The target, an F-box/LRR-repeat protein from Stephania cephalantha, poses a problem of covering a mixed surface. Its helices expose leucines, valines and glycines among charged side chains, and beside them lies an extended stretch of strand and loop. A 63-residue minibinder has to shield the nonpolar parts without stranding polar groups away from water. All structures and effects on binding described here come from a predictive model, and none from a laboratory test.

Target sequence: MSCLRSINLSRSRFLSHTGLSNLVVNCQYLVEIDLSGVTKLTDLGALAISKASNLEKLWLAVCRLITDVGIGYIADGCRKLKLIDLRWCLGVGDLGVGLIAVKCEEIRSLYLSYVNVSLIFAQTLSLSC

Starting binder: MVIFKSLDNNILVIKDSKNAYEIDLKKFREKYRKWQKKKKGFDEDDFIDFRGFFKEFFKENLQ

Predicted complex (target, then binder):
């Protein structure tokens, strides 16, 4: 019997949040999920991912519809997360990053190119004034 | 453009094209643990509450 630990769903055009939920529920040993380029993936899909409690690596590059709320779901459910790729997640900002930082205590890699992190770090920048 | 890496689980470094910022993860997580309510799950009200915590934490570290 195969214990699926890694799945690549990158660029899947027709992946629904219910299909993703069924995958996660049936594959409780998932450690790695690649969802890069699944551009229709929403915060409901992020909620489905949050049920993968053994997840260590998550690629979400170009998932433009995910917001800080969805990242909050993932951070709360995926406490073992060591890597998350958020490049080109235009709806994610400093609060989503902060939620990962406080909830995912094993985090080691966080890719943030083209994420809206500058708003809160602009406020932090006033420290140098 | 921001690229980060936690080098030792105690510091989160976030860089943009002009600046680098360091967040003391140990202090941030300790404050979070004392602040958070002990409940299961995470909803939109929890997100709103976290936004307030996050802003206050960074205000305190502006000194």
């Amino acid at each position: 019997m195969s214990c699926l630990r890694s799945i690549n769903l990158s660029r899947s055009r027709f992946l629904s949040h219910t299909g993703l939920s069924n995958l996660v529920v049936n594959c409780q040993y998932l450690v790695e999920i690649d969802l890069s380029g699944v551009t229709k993936l929403t915060d409901l899909g992020a909620l489905a991912i949050s049920k993968a409690s053994n997840l260590e690596k998550l690629w979400l590059a170009v998932c433009r519809l995910i917001t800080d709320v969805g990242i909050g779901y993932i951070a709360d459910g995926c406490r073992k997360l060591k890597l998350i790729d958020l490049r080109w997640c235009l709806g994610v900002g400093d609060l989503g990053v902060g939620l990962i930082a406080v909830k995912c205590e094993e985090i080691r890699s966080l890719y943030l190119s083209y994420v809206n992190v500058s708003l809160i770090f602009a406020q932090t920048l006033s420290l140098s004034c | 453009m921001v690229i980060f890496k936690s080098l030792d689980n105690n510091i989160l470094v976030i860089k943009d094209s002009k600046n680098a910022y360091e967040i003391d993860l140990k202090k941030f997580r300790e404050k979070y643990r004392k602040w958070q309510k002990k409940k299961k799950g995470f909803d939109e009200d929890d997100f709103i509450d976290f936004r307030g915590f996050f802003k206050e934490f960074f205000k305190e570290n502006l000194q």

At the outset, the binder's first helix (Phe28, Arg29, Tyr32) meets the target around Val102, and its second helix (Phe47, Phe50, Phe54) surrounds target Leu95. Binder Phe42 reaches from the connecting loop toward target Gly72 and Tyr73, while the N-terminus runs along target Leu110 to Ser113. Each design is compared with the working design, the best one up to that point.

The design p.Phe4Glu/p.Glu44Gln/p.Arg51Gly is strongly disfavored by the calculation, which cannot place it reliably on the target. In the starting binder, Phe4 in the first strand rests on target Leu110, Arg51 lies against target Leu95, and Glu44 only grazes the surface. A carboxylate is a poor partner for leucine, and glycine both removes a contact and can loosen the second helix. Either could be responsible.

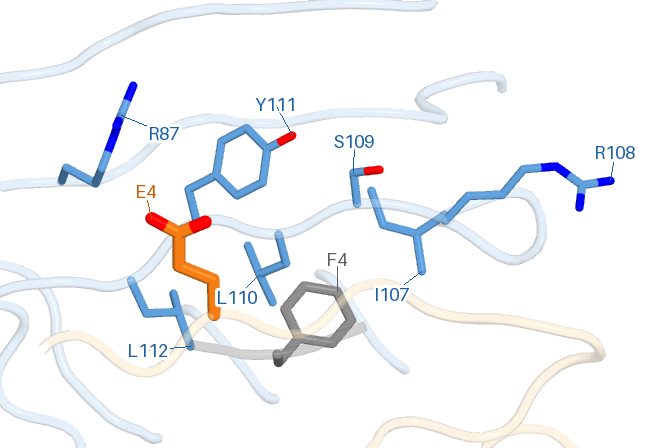
p.Phe4Glu laid onto the earlier pose near target Leu110 and Leu112, with the old side chain gray, the new one orange and target residues blue. These views use one predicted model apiece and draw its polar contacts as dashes; the text counts only contacts that most of the models share.

With p.Ile23Val/p.Phe28Arg/p.Tyr32Ile the predicted loss is large, and no dependable pose emerges. Binder Phe28 had covered target Gly98, Ala101 and Val102, Tyr32 had touched Val102 and hydrogen-bonded to target Lys103, and Ile23 had met target Phe121. Arginine brings charge to a nonpolar patch and isoleucine cannot make the hydrogen bond, but the three substitutions cannot be judged separately.

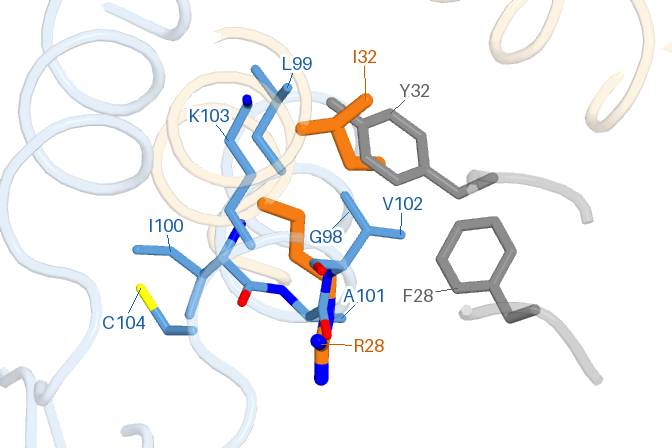
p.Phe28Arg/p.Tyr32Ile laid onto the earlier pose beside target Gly98 to Cys104.

The substitution p.Phe47Leu ranks better and enters the working design. Leucine, in the binder's second helix, keeps the ring's contacts with target Asp68, Val69 and Leu95 and gives up Leu99. Binder Glu44 settles against target Val69, while binder Phe42 leaves target Lys103. A smaller nonpolar side chain may let this end of the helix seat more comfortably.

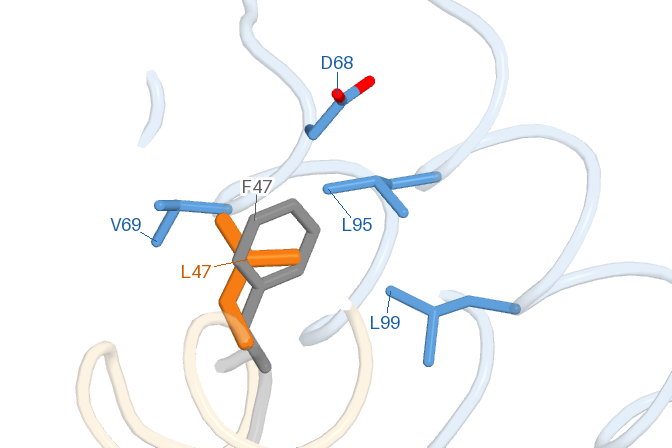
p.Phe47Leu among target Asp68, Val69, Leu95 and Leu99.

For p.Glu22Ser/p.Arg29Lys/p.Phe50His, the modelled interface deteriorates sharply, leaving the binder's position uncertain. Binder Phe50 had filled the space among target Leu95, Gly98, Leu99 and Val102, which offers no polar side chain to pair with histidine. Arg29 had donated hydrogen bonds to the target backbone at Ala101 and Cys104, an arrangement lysine's single amine may struggle to copy. Glu22 had touched target Leu125. Any of these losses could contribute.

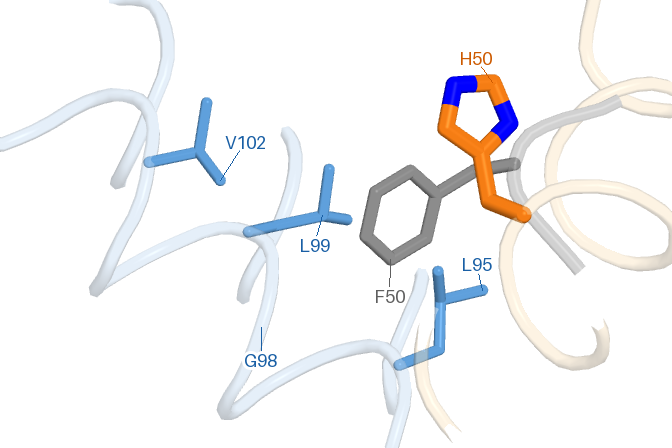
p.Phe50His with target Leu95, Gly98, Leu99 and Val102.

The calculation favors p.Leu7Ile/p.Tyr21Val, and both substitutions are carried forward. In the binder's first strand, Ile7 reaches target Ile107 and Arg108, where leucine had no lasting contact. In the third strand, Val21 gives up the tyrosine's contacts with target Ala122 and Leu125. The binder shifts, its Arg29 gaining target Val102 and its Phe54 and Phe58 leaving target Phe121. Both new residues are beta-branched and suit strands, so the benefit may lie in the fold as well as the seating.

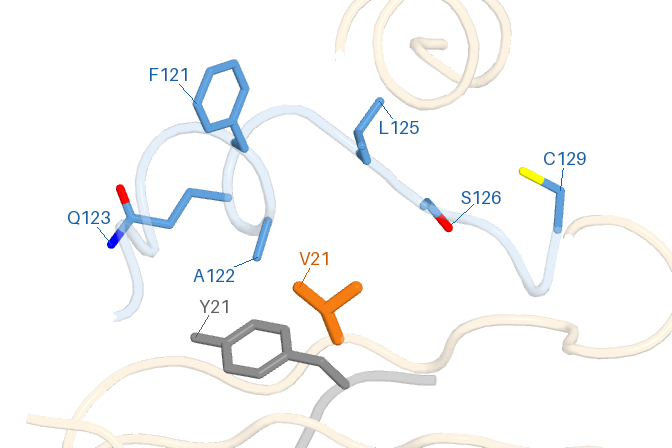
p.Tyr21Val near target Phe121, Ala122 and Leu125.

On its own, p.Phe58Leu ranks far worse and yields no trustworthy pose. Binder Phe58, late in the second helix, had only brushed target Leu127, so its contacts do not explain a change of this size.

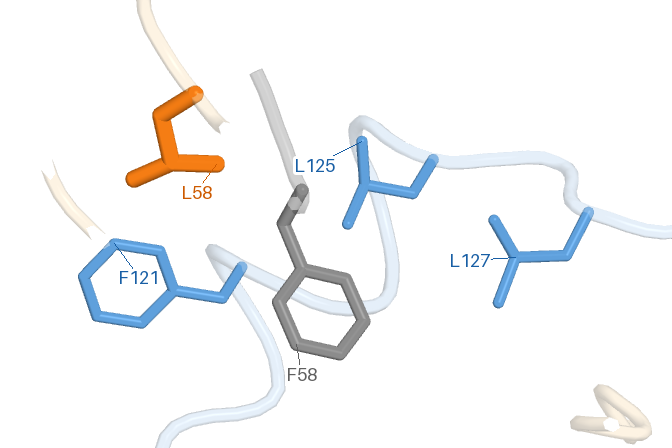
p.Phe58Leu laid onto the earlier pose near target Phe121, Leu125 and Leu127.

The ranking is essentially unchanged by p.Val2Glu, which is set aside. Glutamate in the binder's N-terminal loop still touches target Leu112 but loses Val117, while binder Ile14 picks up target Ile120. A charge this near the chain end can probably stay solvated.

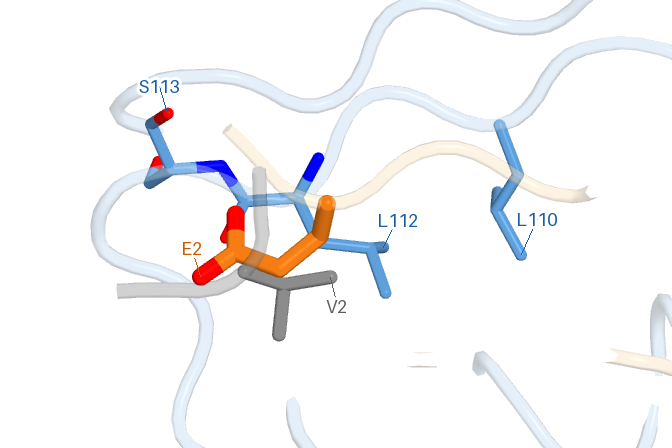
p.Val2Glu by target Leu110, Leu112 and Ser113, with the old binder laid onto the new pose.

A large predicted loss follows p.Phe54Gln/p.Gln63Ser. Binder Phe54 had lain over target Asp94, Leu95 and Gly98, whereas glutamine touches only target Phe121 in a shifted pose. Position 63 has no persistent contact either way, which makes the missing ring the likelier cause. Glycine leaves a helix surface open, and a flat nonpolar side chain is well shaped to cover it.

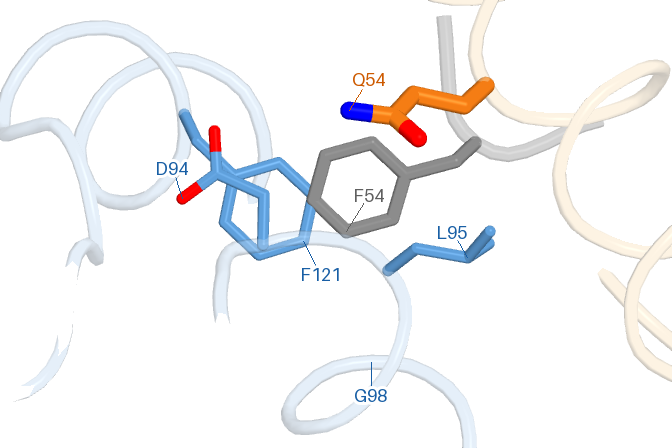
p.Phe54Gln with target Asp94, Leu95, Gly98 and Phe121.

The modelled interface improves with p.Lys5Ala/p.Gln36Ser/p.Lys38Gly, and all three join the working design. Lys5 in the binder's first strand had leaned on target Leu110; alanine meets target Leu112 instead. Binder Phe42 also gains target Val69. Positions 36 and 38, in the first helix and the following loop, stay off the target. Removing a long charged side chain from beside two leucines may help, as may a freer loop.

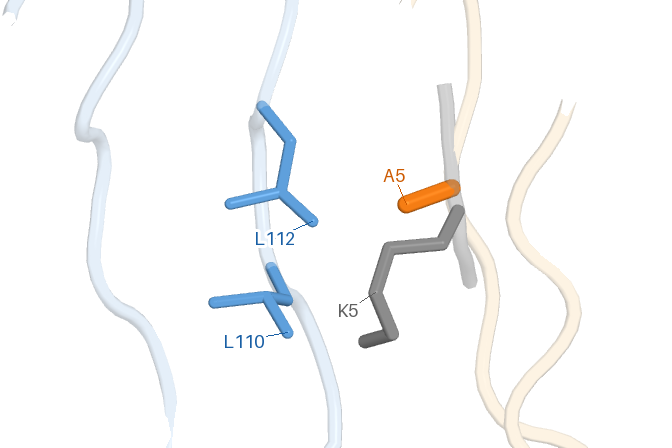
p.Lys5Ala next to target Leu110 and Leu112.

The pair p.Phe54Asp/p.Leu62Ile is heavily disfavored by the calculation. Binder Phe54 had spanned target Asp94, Leu95, Gly98 and now Ile120, but aspartate scarcely reaches even Phe121. Ile62 loses the leucine's contact with target Gln123, and the binder slides. Repulsion from target Asp94 is possible, though lost nonpolar cover is the explanation that fits both glutamine and aspartate at position 54.

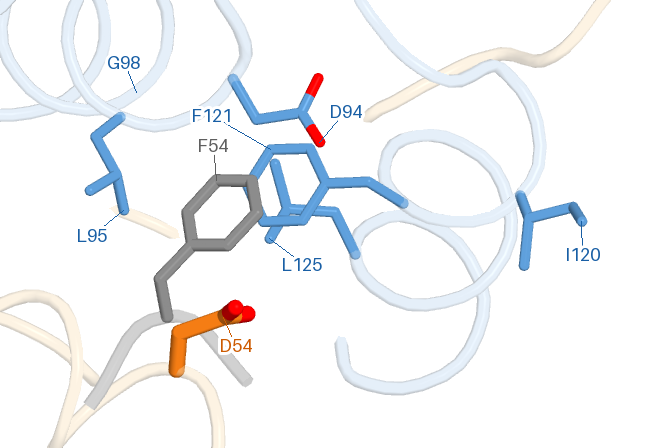
p.Phe54Asp with target Asp94, Leu95, Gly98, Ile120 and Phe121.

Combining p.Val2Glu/p.Phe58Leu gives a predicted gain, and both are kept. Binder Glu2 trades valine's nonpolar contacts and backbone hydrogen bonds for a hydrogen bond to target Ser113, which binder Ile3 now also rests against. Phe58 had by this stage come to lie on target Ile120 and Gln123; leucine holds both and adds Leu119. Neither substitution helped alone in the earlier working design, so the gain may depend on their pairing or on the changes at binder positions 5, 36 and 38.

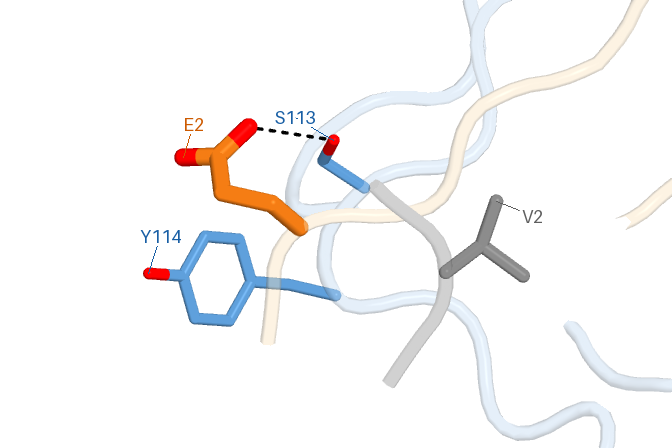
p.Val2Glu beside target Ser113 and Tyr114, with the old binder laid onto the new pose.

With p.Ala5Gly the design ranks about level, and alanine stays. The methyl group's contacts with target Leu110 and Leu112 give way to a backbone hydrogen bond with Leu110. Binder Ile3 gains backbone bonds to target Leu112 and Ser113, while binder Leu12 and Ile14 lose their leucine contacts. Better backbone pairing seems to offset poorer side-chain packing.

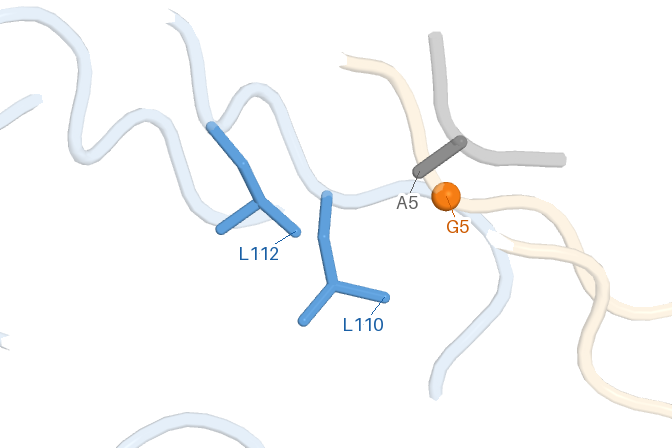
p.Ala5Gly alongside target Leu110 and Leu112.

The calculation is indifferent to p.Lys59Arg/p.Leu62Ala, which is not retained. Arg59 at the end of the binder's second helix skims target Gln123 as lysine did. Ala62 drops its contact with that residue, and binder Val21 gains target Thr124. The C-terminal tail appears to contribute little.

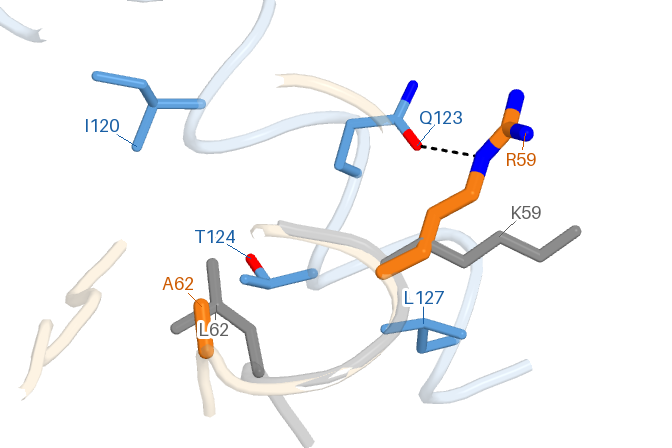
p.Lys59Arg/p.Leu62Ala near target Ile120, Gln123, Thr124 and Leu127.

The design p.Leu25Met/p.Phe50Met/p.Lys59Thr ranks much worse. Binder Met25 does make firmer contact with target Ala101, and Thr59 hydrogen-bonds to target Gln123. Met50, however, keeps target Gly98, Leu99 and Val102 while losing Leu95, and contacts along the binder's first strand rearrange. A flexible chain may fill this central space less well than a ring. That fits the histidine design too, although neither isolates position 50.

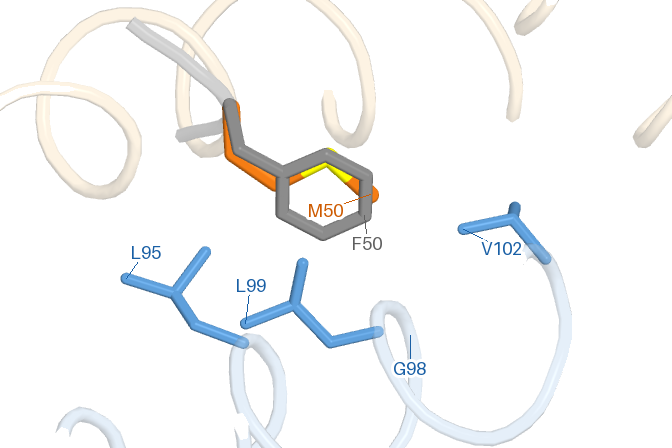
p.Phe50Met among target Leu95, Gly98, Leu99 and Val102.

A predicted loss comes with p.Leu58Tyr. The binder's tyrosine keeps target Ile120 and Gln123 but misses Leu119, just as phenylalanine did before it. In this pose, branched leucine seems to fit the spot better than a ring. Binder Ile3 again forms backbone bonds to the target, so that arrangement does not require glycine at position 5.

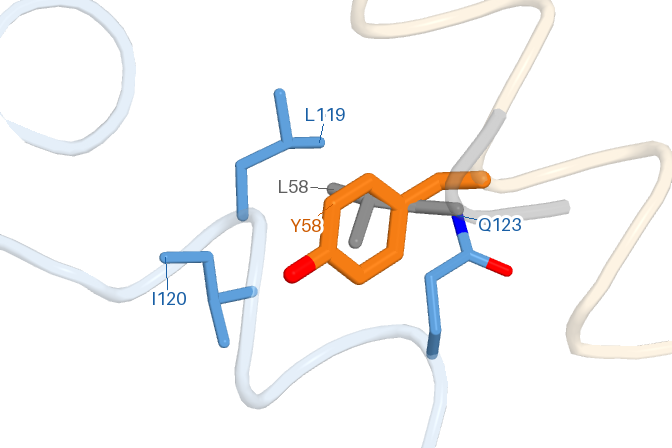
p.Leu58Tyr with target Leu119, Ile120 and Gln123.

Under p.Ile3Val/p.Phe42Ile the modelled interface deteriorates. Binder Val3 preserves the contact with target Leu112 and the hydrogen bond to Ser113. The larger change is in the loop between the binder's helices, where Phe42 had covered target Val69, Gly72, Tyr73, Asp76 and Leu99, and isoleucine reaches only Gly72 and Lys103. Binder Tyr32 also loses its hydrogen bond to target Lys103, and binder Leu47 leaves target Leu95. The ring probably steadies this whole corner.

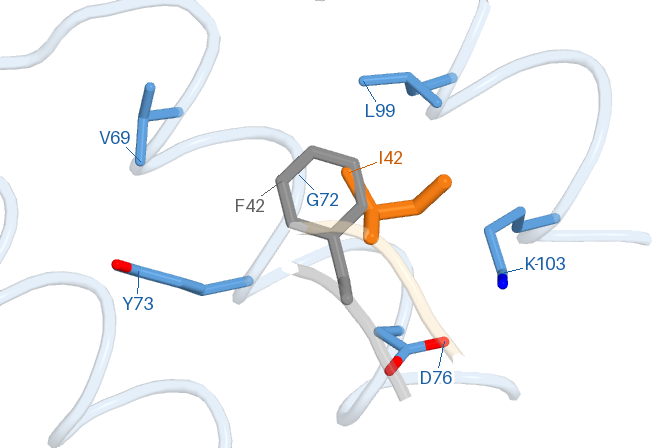
p.Phe42Ile with target Val69, Gly72, Tyr73, Asp76, Leu99 and Lys103.

No clear gain or loss is predicted for p.Met1Lys/p.Phe28Leu, so the working design stands. Binder Lys1 keeps the backbone hydrogen bond to target Tyr114 and adds another. Leu28 holds target Val102 but no longer covers Gly98 or Ala101. Position 28 thus seems to tolerate a smaller nonpolar residue, unless the new terminus masks a cost.

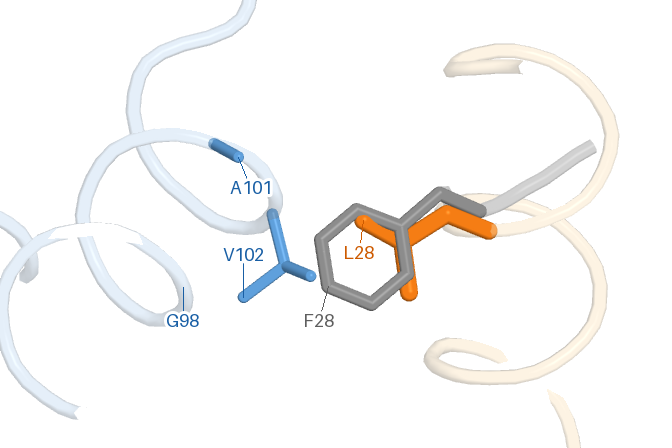
p.Phe28Leu facing target Gly98, Ala101 and Val102.

The substitution p.Phe42Val is disfavored by the calculation. Valine makes no sustained contact with the target, leaving the patch around target Gly72 and Tyr73 without its cover. This design isolates binder position 42 and supports the inference that short, branched side chains lack the necessary reach.

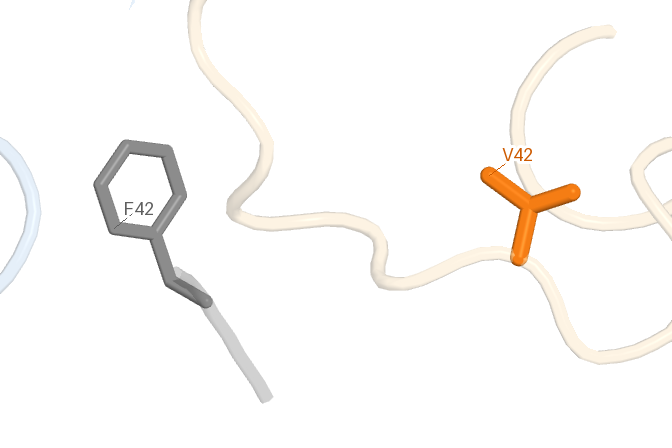
p.Phe42Val with the old binder laid onto the new pose and no target residue close enough to be drawn.

The design p.Phe42Tyr/p.Lys55Tyr ranks worse. Binder Tyr42 retains most of the phenylalanine's contacts but loses target Val69, as isoleucine and valine did. Tyr55 in the second helix keeps target Leu119 and adds Leu95, which binder Phe50 then loses. The hydroxyl at position 42 may fit poorly, or the ring at 55 may crowd the central phenylalanine.

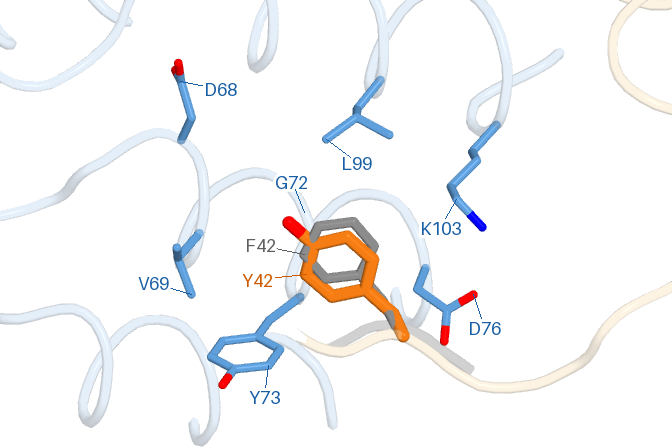
p.Phe42Tyr among target Val69, Gly72, Tyr73, Asp76 and Leu99.

The best design overall carries p.Val2Glu/p.Lys5Ala/p.Leu7Ile/p.Tyr21Val/p.Gln36Ser/p.Lys38Gly/p.Phe47Leu/p.Phe58Leu. It ranks far better than the start, and its interface is predicted with confidence.

Final binder: MEIFASIDNNILVIKDSKNAVEIDLKKFREKYRKWSKGKKGFDEDDLIDFRGFFKEFLKENLQ

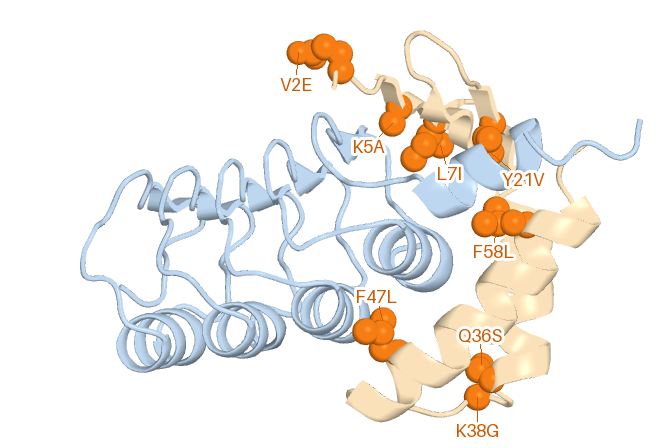
The whole final complex, with the target pale blue, the binder pale orange and side chains that differ from the start as orange spheres.

The predictions favor a nonpolar center built on binder Phe50 and Phe54, covering the target helix from Asp94 to Val102, with Phe42 spread over target Val69, Gly72 and Tyr73. Around those rings they favor leucine, at binder position 47 against target Val69 and Leu95 and, in the final context, at 58 against target Leu119 and Ile120. Position 28 appears to need a nonpolar side chain facing target Val102. Binder Arg29 and Tyr32 supply hydrogen bonds to the end of that helix and are worth keeping, though neither was changed alone.

Along the target's Ile107 to Tyr114, the favored binder offers compact nonpolar side chains (Ile3, Ala5, Ile7) and hydrogen bonds from its N-terminus, while its Ile14 and Val21 meet target Phe121. The chain ends look the most forgiving. The predictions argue against polar or charged residues at binder positions 50 and 54, methionine at 50, short branched side chains at 42 and tyrosine at 58, with the firmest evidence coming from the single substitutions at 42 and 58.